# Study Guide: Predicting Better Binders for Spermidine N(1)-Acetyltransferase

The target is spermidine N(1)-acetyltransferase from Bacteroidota; the sequence shown may be one domain of it.

Target sequence: MAKINSQLSNDNILLRKPEPEDLDFLYSLENDTNIWWVSDTRSPFSRWQIKQHIENSVYDIYTNKELRLIITDKHNGKALGVIDLFQYEPAHQRAGVGIVILQEYRNQKIAEQSLEIIIEYCFNIINLNQIWCCIDAKNLISIKLFKKFGFVKTGELKEWKKIGENKFEDVYLYQLKAMH

Starting binder sequence: SDDAALDQLADSDLSFEERVRILEDAIRRLAREGKLSADEAADLRRRLASYARRFADANDSDDDDDSEDAEDAAYAGLVKMWLYLKKARRRPV

The two are predicted to dock like this:
Amino acid sequence: MAKINSQLSNDNILLRKPEPEDLDFLYSLENDTNIWWVSDTRSPFSRWQIKQHIENSVYDIYTNKELRLIITDKHNGKALGVIDLFQYEPAHQRAGVGIVILQEYRNQKIAEQSLEIIIEYCFNIINLNQIWCCIDAKNLISIKLFKKFGFVKTGELKEWKKIGENKFEDVYLYQLKAMH
Amino acid sequence: SDDAALDQLADSDLSFEERVRILEDAIRRLAREGKLSADEAADLRRRLASYARRFADANDSDDDDDSEDAEDAAYAGLVKMWLYLKKARRRPV
Repeated sequence: MAKINSQLSNDNILLRKPEPEDLDFLYSLENDTNIWWVSDTRSPFSRWQIKQHIENSVYDIYTNKELRLIITDKHNGKALGVIDLFQYEPAHQRAGVGIVILQEYRNQKIAEQSLEIIIEYCFNIINLNQIWCCIDAKNLISIKLFKKFGFVKTGELKEWKKIGENKFEDVYLYQLKAMH
Repeated sequence: SDDAALDQLADSDLSFEERVRILEDAIRRLAREGKLSADEAADLRRRLASYARRFADANDSDDDDDSEDAEDAAYAGLVKMWLYLKKARRRPV
């Protein structure tokens, strides 16, 4: 099938590795408070740190234990968001997944298409046993989206995120497991 | 082979019942093409019927956390089957 040979794309979007030209896009995305669930502190990233991360993306997921992909509009080449695999553990055949869409591109089915592509890659190409994500309990839009892709709530992290003075938010753990 | 219907399953606008119908059709087609054995196709049809029953039973149950969990499990079953069938589609005859 033609789409199998372009495993990280469909007719409308391409998931691609970061390039040096993505520096300004990634820097502006950092201003979104929900950008990096993966590994980093809550401090803003400098342009130097983002540049280092882009340079490291030449390595594969087995080396980095993560895979960052720019969600790109195939028609005009614009960067629309980021979808990441992180905490990749090949010995346990699992990875975390996270997605951020730029605010101006939300509600245009970009997240749905990106999840479809990455889910097929995870289970049918690199043969994971599962992928997981952490979703803020109040993020009903993301919860609804991930449930439609077969993710099931399997845990709660009570008061996991501080969101204000004496205000904390629960985080839910969702998992999608392969069929055996 | 008809790839278009199976490729549409990730579209979030499809109802649960529409997803079941597409998966049923895919199982029959792949079996006719020799990409699923008869035993494999029968097992997949039994699983799909089970997901549909769990979804229908959850919707008939009055609201509570158990009903939502059952719906979620049924959707997870459909996605697992979707991934399985997309992989089977690539098998040689």

Everything here, structures and outcomes alike, is computed; nothing has been measured in an assay.

## K86A

The starting design is the first current lead. K86 sits in the binder's helix 4. What happens when this long, positively charged side chain is cut back to alanine's small, uncharged one?

Prediction: The variant is a far poorer predicted binder, so K86 stays. In the current lead, K86 packs against the target's E120 and forms a salt bridge with it. With A86, the model no longer settles on a reliable placement of the binder, so there are no new contacts to compare. A likely reason is that alanine can offer E120 neither charge nor reach.

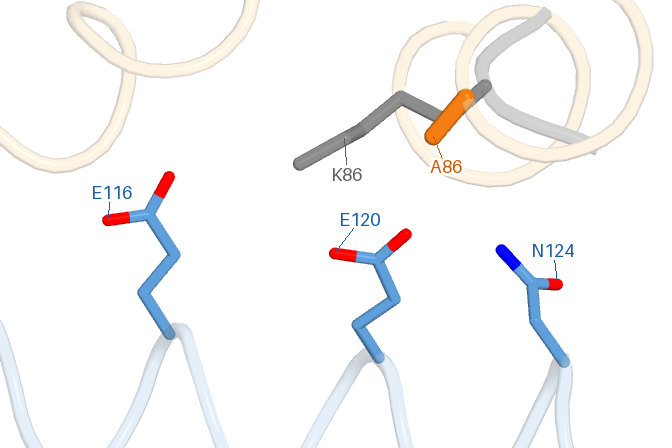
Close-up of K86A, with the old side chain gray, the new one orange and the target's E116, E120 and N124 blue. These views use one predicted model apiece and draw its polar contacts as dashes; the discussion ignores those that don't recur across predictions.

## D3E and S12D

Both positions lie in binder loops. D3E lengthens an acidic side chain, while S12D swaps a small polar one for an acid. Does the pair help?

Prediction: This variant is a poorer predicted binder than the current lead, and neither edit is kept. Residue 3 has no steady target contact before or after. S12 starts with a backbone H-bond to the target's K148; D12 instead packs on K148 and forms salt bridges with K109 and K148, but it also sits near the acidic E112. Meanwhile the binder's D13 loses its salt bridge with K109. The new acid may partly replace an old one rather than add to it, though the two edits can't be separated here.

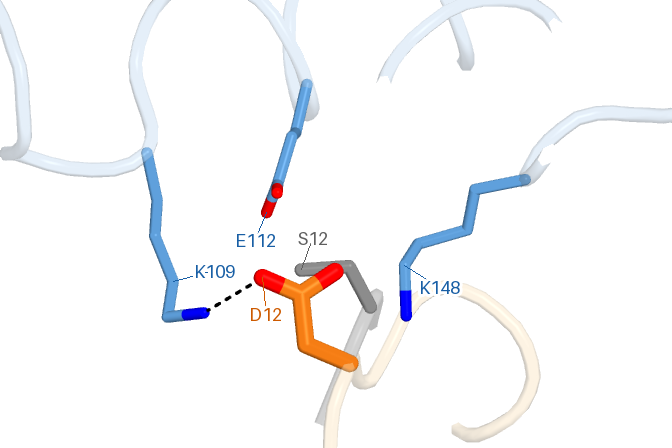
Close-up of S12D, with the old side chain gray, the new one orange and the target's K109, E112 and K148 blue.

## A10F

A10 is in a binder loop. How does the design respond when this small side chain becomes a large aromatic one?

Prediction: A better predicted binder results, and F10 joins the current lead. A10 packs on the target's E116 and F149. F10 keeps the F149 contact, no longer packs on E116, and gains a backbone H-bond to K148. Nearby, S12 picks up an H-bond to K109 as D13 loses its salt bridge there. The gain plausibly comes from the larger aromatic surface set against the target's own aromatic F149.

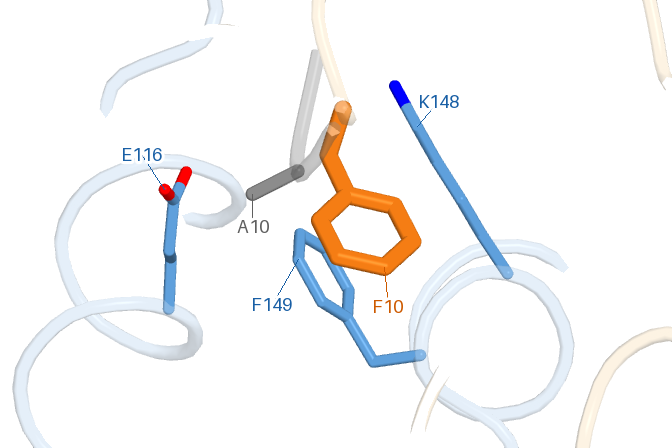
Close-up of A10F, with the old side chain gray, the new one orange and the target's E116, K148 and F149 blue.

## A76L

A76 is in helix 4. Is there something to be won by giving it a bulkier, greasy side chain?

Prediction: The variant is about as good a predicted binder as the current lead, which stays unchanged. Both A76 and L76 pack on the target's G150. Around them, D11 gains packing and a salt bridge with K109 and F10 gains packing on E116, but F10 loses its backbone H-bond to K148, S12 its H-bond to K109, and V79 its packing on G150. The gains and losses may roughly cancel.

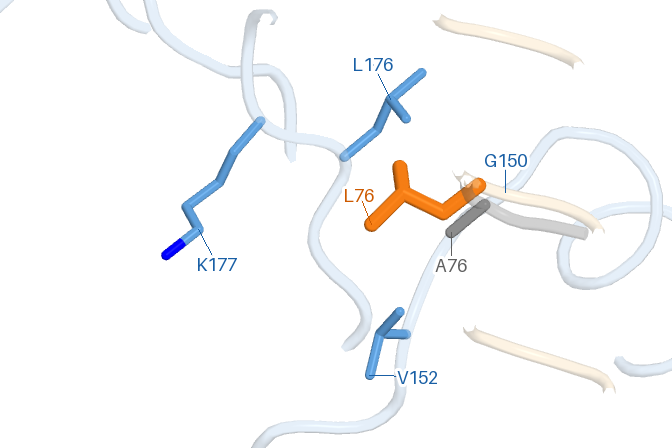
Close-up of A76L, with the old side chain gray, the new one orange and the target's G150, V152, L176 and K177 blue.

## F10M and A73R

The loop residue F10 becomes a flexible, non-aromatic methionine, and A73 in helix 4 becomes a long, positively charged arginine. What does the combination do?

Prediction: Together the edits make a better predicted binder, and both M10 and R73 are carried forward. F10's backbone H-bond to K148 gives way to packing by M10 on E116, K148 and F149. R73, where alanine had no steady contact, only brushes the target's V152. Y75 now packs on K148 and its side chain H-bonds to that residue's backbone, and M81 packs on M179; V79 loses L176 and K86 loses its packing on E120. The contacts don't show which edit deserves the credit.

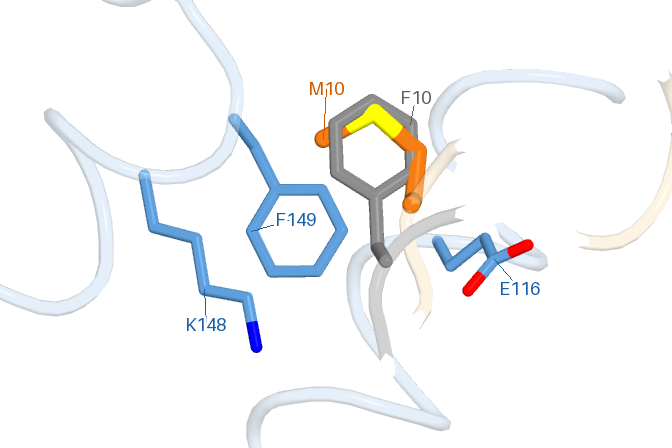
Close-up of F10M, with the old side chain gray, the new one orange and the target's E116, K148 and F149 blue.

## S12D

This edit returns, now without D3E and in a lead that carries M10 and R73. Does the acid at loop position 12 fare differently?

Prediction: It does, giving a better predicted binder, and D12 is kept. S12 makes only glancing contact with the target's K109 and K148, whereas D12 forms salt bridges with both, despite lying near E112. Opposite charges are the likely reason. This time D13 has no salt bridge to give up, which may help explain the contrast with the earlier attempt, although D3E and the rest of the design differ too.

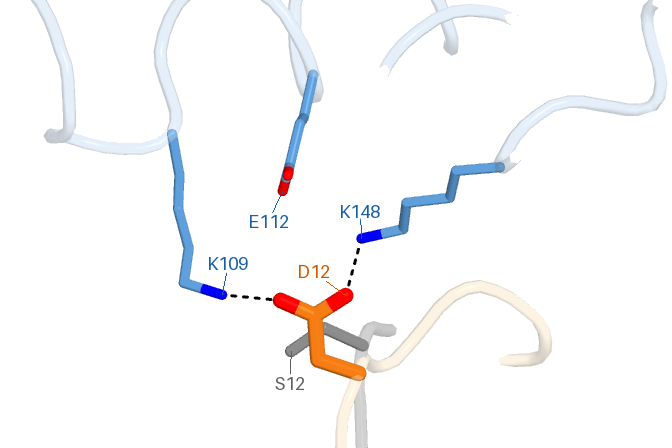
Close-up of S12D, with the old side chain gray, the new one orange and the target's K109, E112 and K148 blue.

## M10F

Loop position 10 goes back to phenylalanine, with R73 and D12 still in place. Is the aromatic ring or the flexible chain favored now?

Prediction: The variant is a better predicted binder, so F10 returns to the current lead. M10 packs on the target's F149 and makes a backbone H-bond to K148. F10 retains both contacts and adds packing on E116. A broad aromatic side chain probably covers this patch better than methionine does.

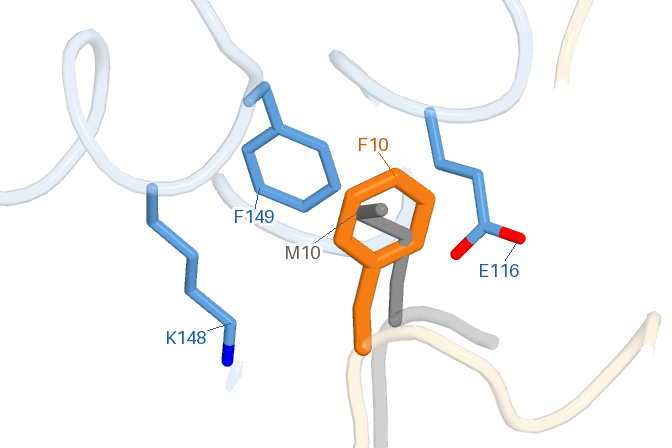
Close-up of M10F, with the old side chain gray, the new one orange and the target's E116, K148 and F149 blue.

## M81V and R90H

Both residues are in helix 4. M81V shortens a greasy side chain, and R90H replaces a long, charged one with a smaller ring. What is the effect?

Prediction: There is hardly any change in predicted binding, and the current lead keeps M81 and R90. M81 packs on the target's M179, which V81 merely grazes. R90 lightly touches Q7, E120, N124 and I125, while H90 has no steady contact. K86 regains packing on E120, which may offset these small losses.

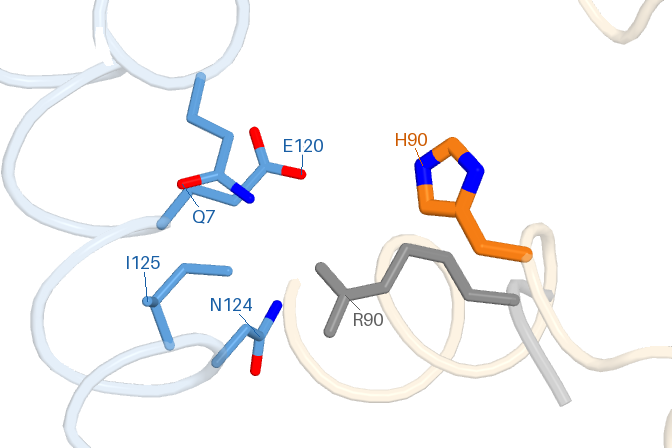
Close-up of R90H, with the old side chain gray, the new one orange and the target's Q7, E120, N124 and I125 blue.

## V79F

V79 is in helix 4. Can a much larger aromatic side chain do more here?

Prediction: No, this is a far poorer predicted binder, and V79 remains. V79 packs on the target's F149 and G150; F79 packs on those two plus I119 and L176. Yet F10 loses its packing on E116 and F149, and Y75 loses its H-bond to the backbone of K148. The likely cause is size: the bulky ring gains contacts of its own at its neighbors' expense.

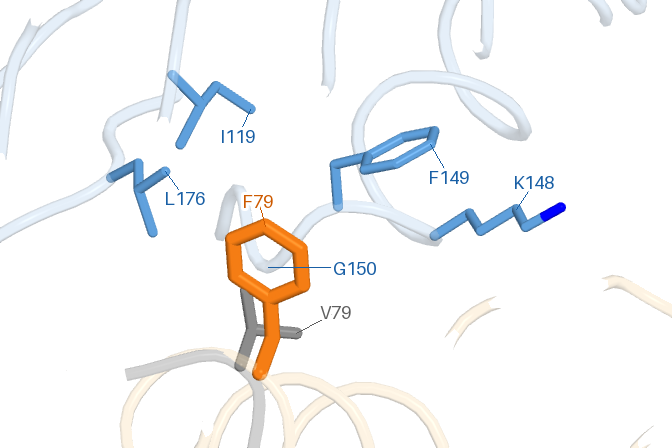
Close-up of V79F, with the old side chain gray, the new one orange and the target's I119, K148, F149, G150 and L176 blue.

## D12R and Y75F

D12R reverses the charge at a loop position, and Y75F removes a hydroxyl group from a helix 4 side chain. How does the pair perform?

Prediction: Far poorer predicted binding follows, and both edits are dropped. D12's salt bridges with the target's K109 and K148 vanish, and R12 finds no steady contact. F75 still packs on K148 but loses the side-chain H-bond to its backbone. F10 also loses its E116 packing and its backbone H-bond to K148. Arginine probably suits a lysine-rich patch badly, and phenylalanine has no hydroxyl for the H-bond, but the shares of blame can't be divided.

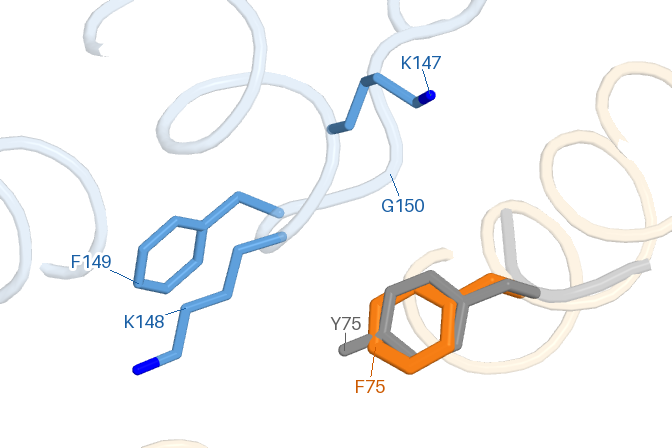
Close-up of Y75F, with the old side chain gray, the new one orange and the target's K147, K148, F149 and G150 blue.

## R47Q and L83A

R47, in helix 3, loses its charge, and L83, in helix 4, loses most of its greasy bulk. Does the interface tolerate this?

Prediction: The variant is a poorer predicted binder, and the current lead stands. R47 grazes the target's M179 and H180; Q47 grazes only M179. L83 packs on I119 and F123, but A83 reaches only F123, keeping its backbone H-bond to N124. Lost greasy surface at 83 is a plausible reason, though R47Q may contribute.

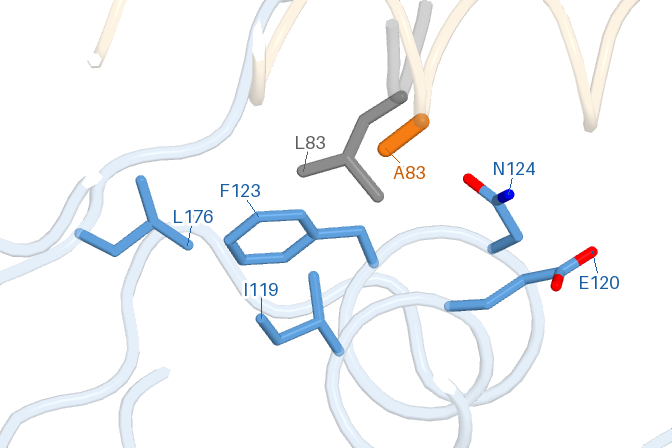
Close-up of L83A, with the old side chain gray, the new one orange and the target's I119, E120, F123, N124 and L176 blue.

## A76S and K80Q

Both edits are in helix 4. One adds a small hydroxyl group; the other exchanges a positive charge for a neutral polar group. What do they do together?

Prediction: They yield a better predicted binder, and S76 and Q80 are both carried forward. S76 keeps A76's packing on the target's G150 and adds a side-chain H-bond to its backbone. K80 only skims L176, K177 and M179, while Q80 packs on K177. Y75 also gains packing on G150. Removing a positive charge beside K177 may help, as may the new H-bond; the edits aren't tested apart.

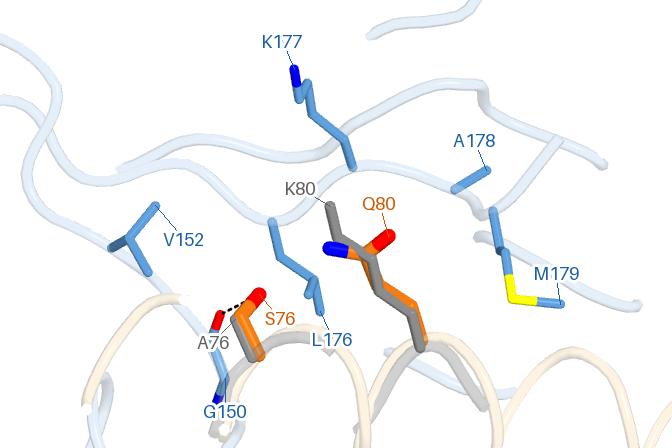
Close-up of K80Q and A76S, with the old side chains gray, the new ones orange and the target's G150, V152, L176, K177, A178 and M179 blue.

## K86Q

Helix 4 position 86 is edited again, this time to a neutral but still polar side chain. Is the charge needed?

Prediction: Predicted binding is about level with the current lead, which keeps K86. The salt bridge between K86 and the target's E120 becomes packing by Q86. R90 forms a salt bridge with E120 instead, giving up its side-chain H-bond to the backbone of N124. R90 may thus make up for the missing charge.

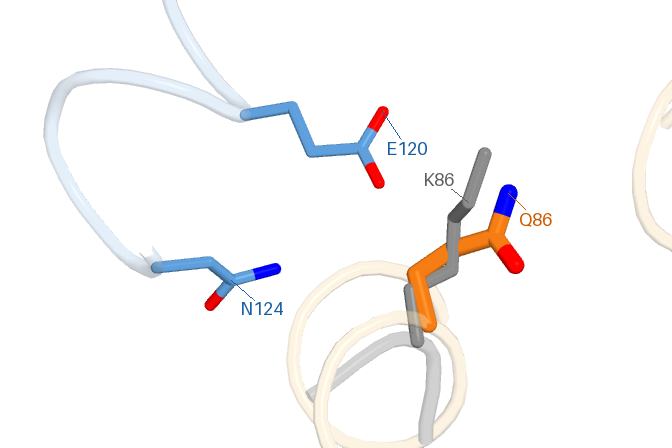
Close-up of K86Q, with the old side chain gray, the new one orange and the target's E120 and N124 blue.

## D12Y and L44I

In the loop, D12Y trades an acid for a large aromatic; in helix 3, L44I changes the shape of a greasy side chain. What follows?

Prediction: The variant is a far poorer predicted binder, and neither edit is kept. D12's salt bridges with the target's K109 and K148 disappear, and Y12 has no steady contact. L44 packs on M179, but I44 barely reaches it. F10 loses its backbone H-bond to K148 as well. The missing negative charge is a likely factor, though L44I may add to the damage.

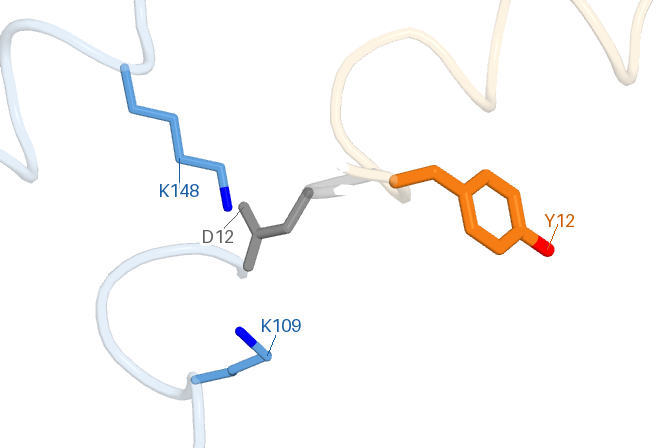
Close-up of D12Y, with the old side chain gray, the new one orange and the target's K109 and K148 blue.

## L83I

L83 in helix 4 becomes isoleucine, equally greasy but branched differently. Does the shape matter?

Prediction: Apparently little, since the variant and the current lead are about equal as predicted binders; L83 stays. Both side chains pack on the target's I119 and F123, and both residues keep the backbone H-bond to N124. W82 gains packing on E120, without a clear benefit. Similar size and greasiness probably explain the tie.

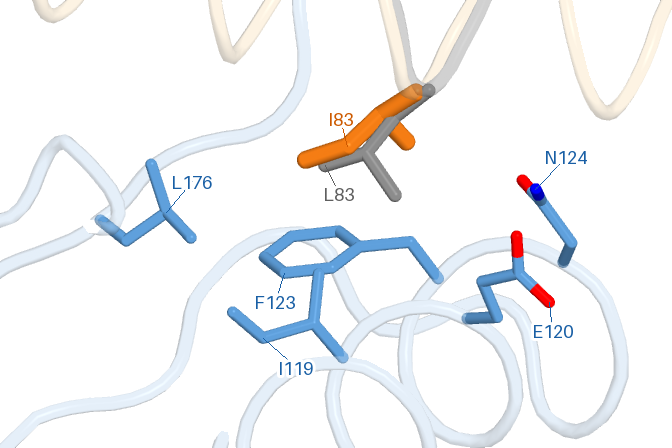
Close-up of L83I, with the old side chain gray, the new one orange and the target's I119, E120, F123, N124 and L176 blue.

## The Overall Best Design

The best design carries A10F, S12D, A73R, A76S and K80Q, and is a far better predicted binder than the starting design.

Final binder sequence: SDDAALDQLFDDDLSFEERVRILEDAIRRLAREGKLSADEAADLRRRLASYARRFADANDSDDDDDSEDAEDRAYSGLVQMWLYLKKARRRPV

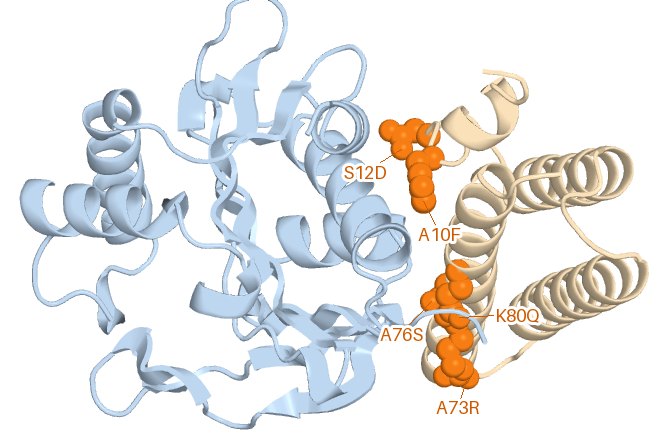
The whole final complex, target pale blue and binder pale orange, with the side chains that differ from the start as orange spheres.

## What This Target Wants from a Binder

The predictions favor a binder that pairs a loop, around positions 10 to 12, with a long contact face on helix 4. At 10, they favor a large aromatic against the target's F149: phenylalanine improves on alanine and, later, on methionine. At 12, an acid suits the target's K109 and K148 in the later designs, but its first trial, alongside D3E, fares worse, so its value seems to depend on its surroundings. Arginine and tyrosine there both come with large losses, each alongside a second edit.

On helix 4, position 79 favors a compact greasy side chain, since phenylalanine disturbs its neighbors. Position 83 favors a larger greasy one, leucine or isoleucine; alanine looks weaker, though it is tested only with R47Q. Position 86 needs a side chain that can reach E120: lysine and glutamine serve about equally in the later design, while alanine fails in the starting one. Y75, with its H-bond to the backbone of K148, looks worth keeping, and serine at 76 with glutamine at 80 helps as a pair. E68 and D72 form salt bridges with K147 in the final model but are never varied, so their importance is untested.

The main things to avoid are positive charge facing the target's lysines, oversized side chains where the fit is already close, and trimming side chains that reach E120 or the greasy patch at I119 and F123.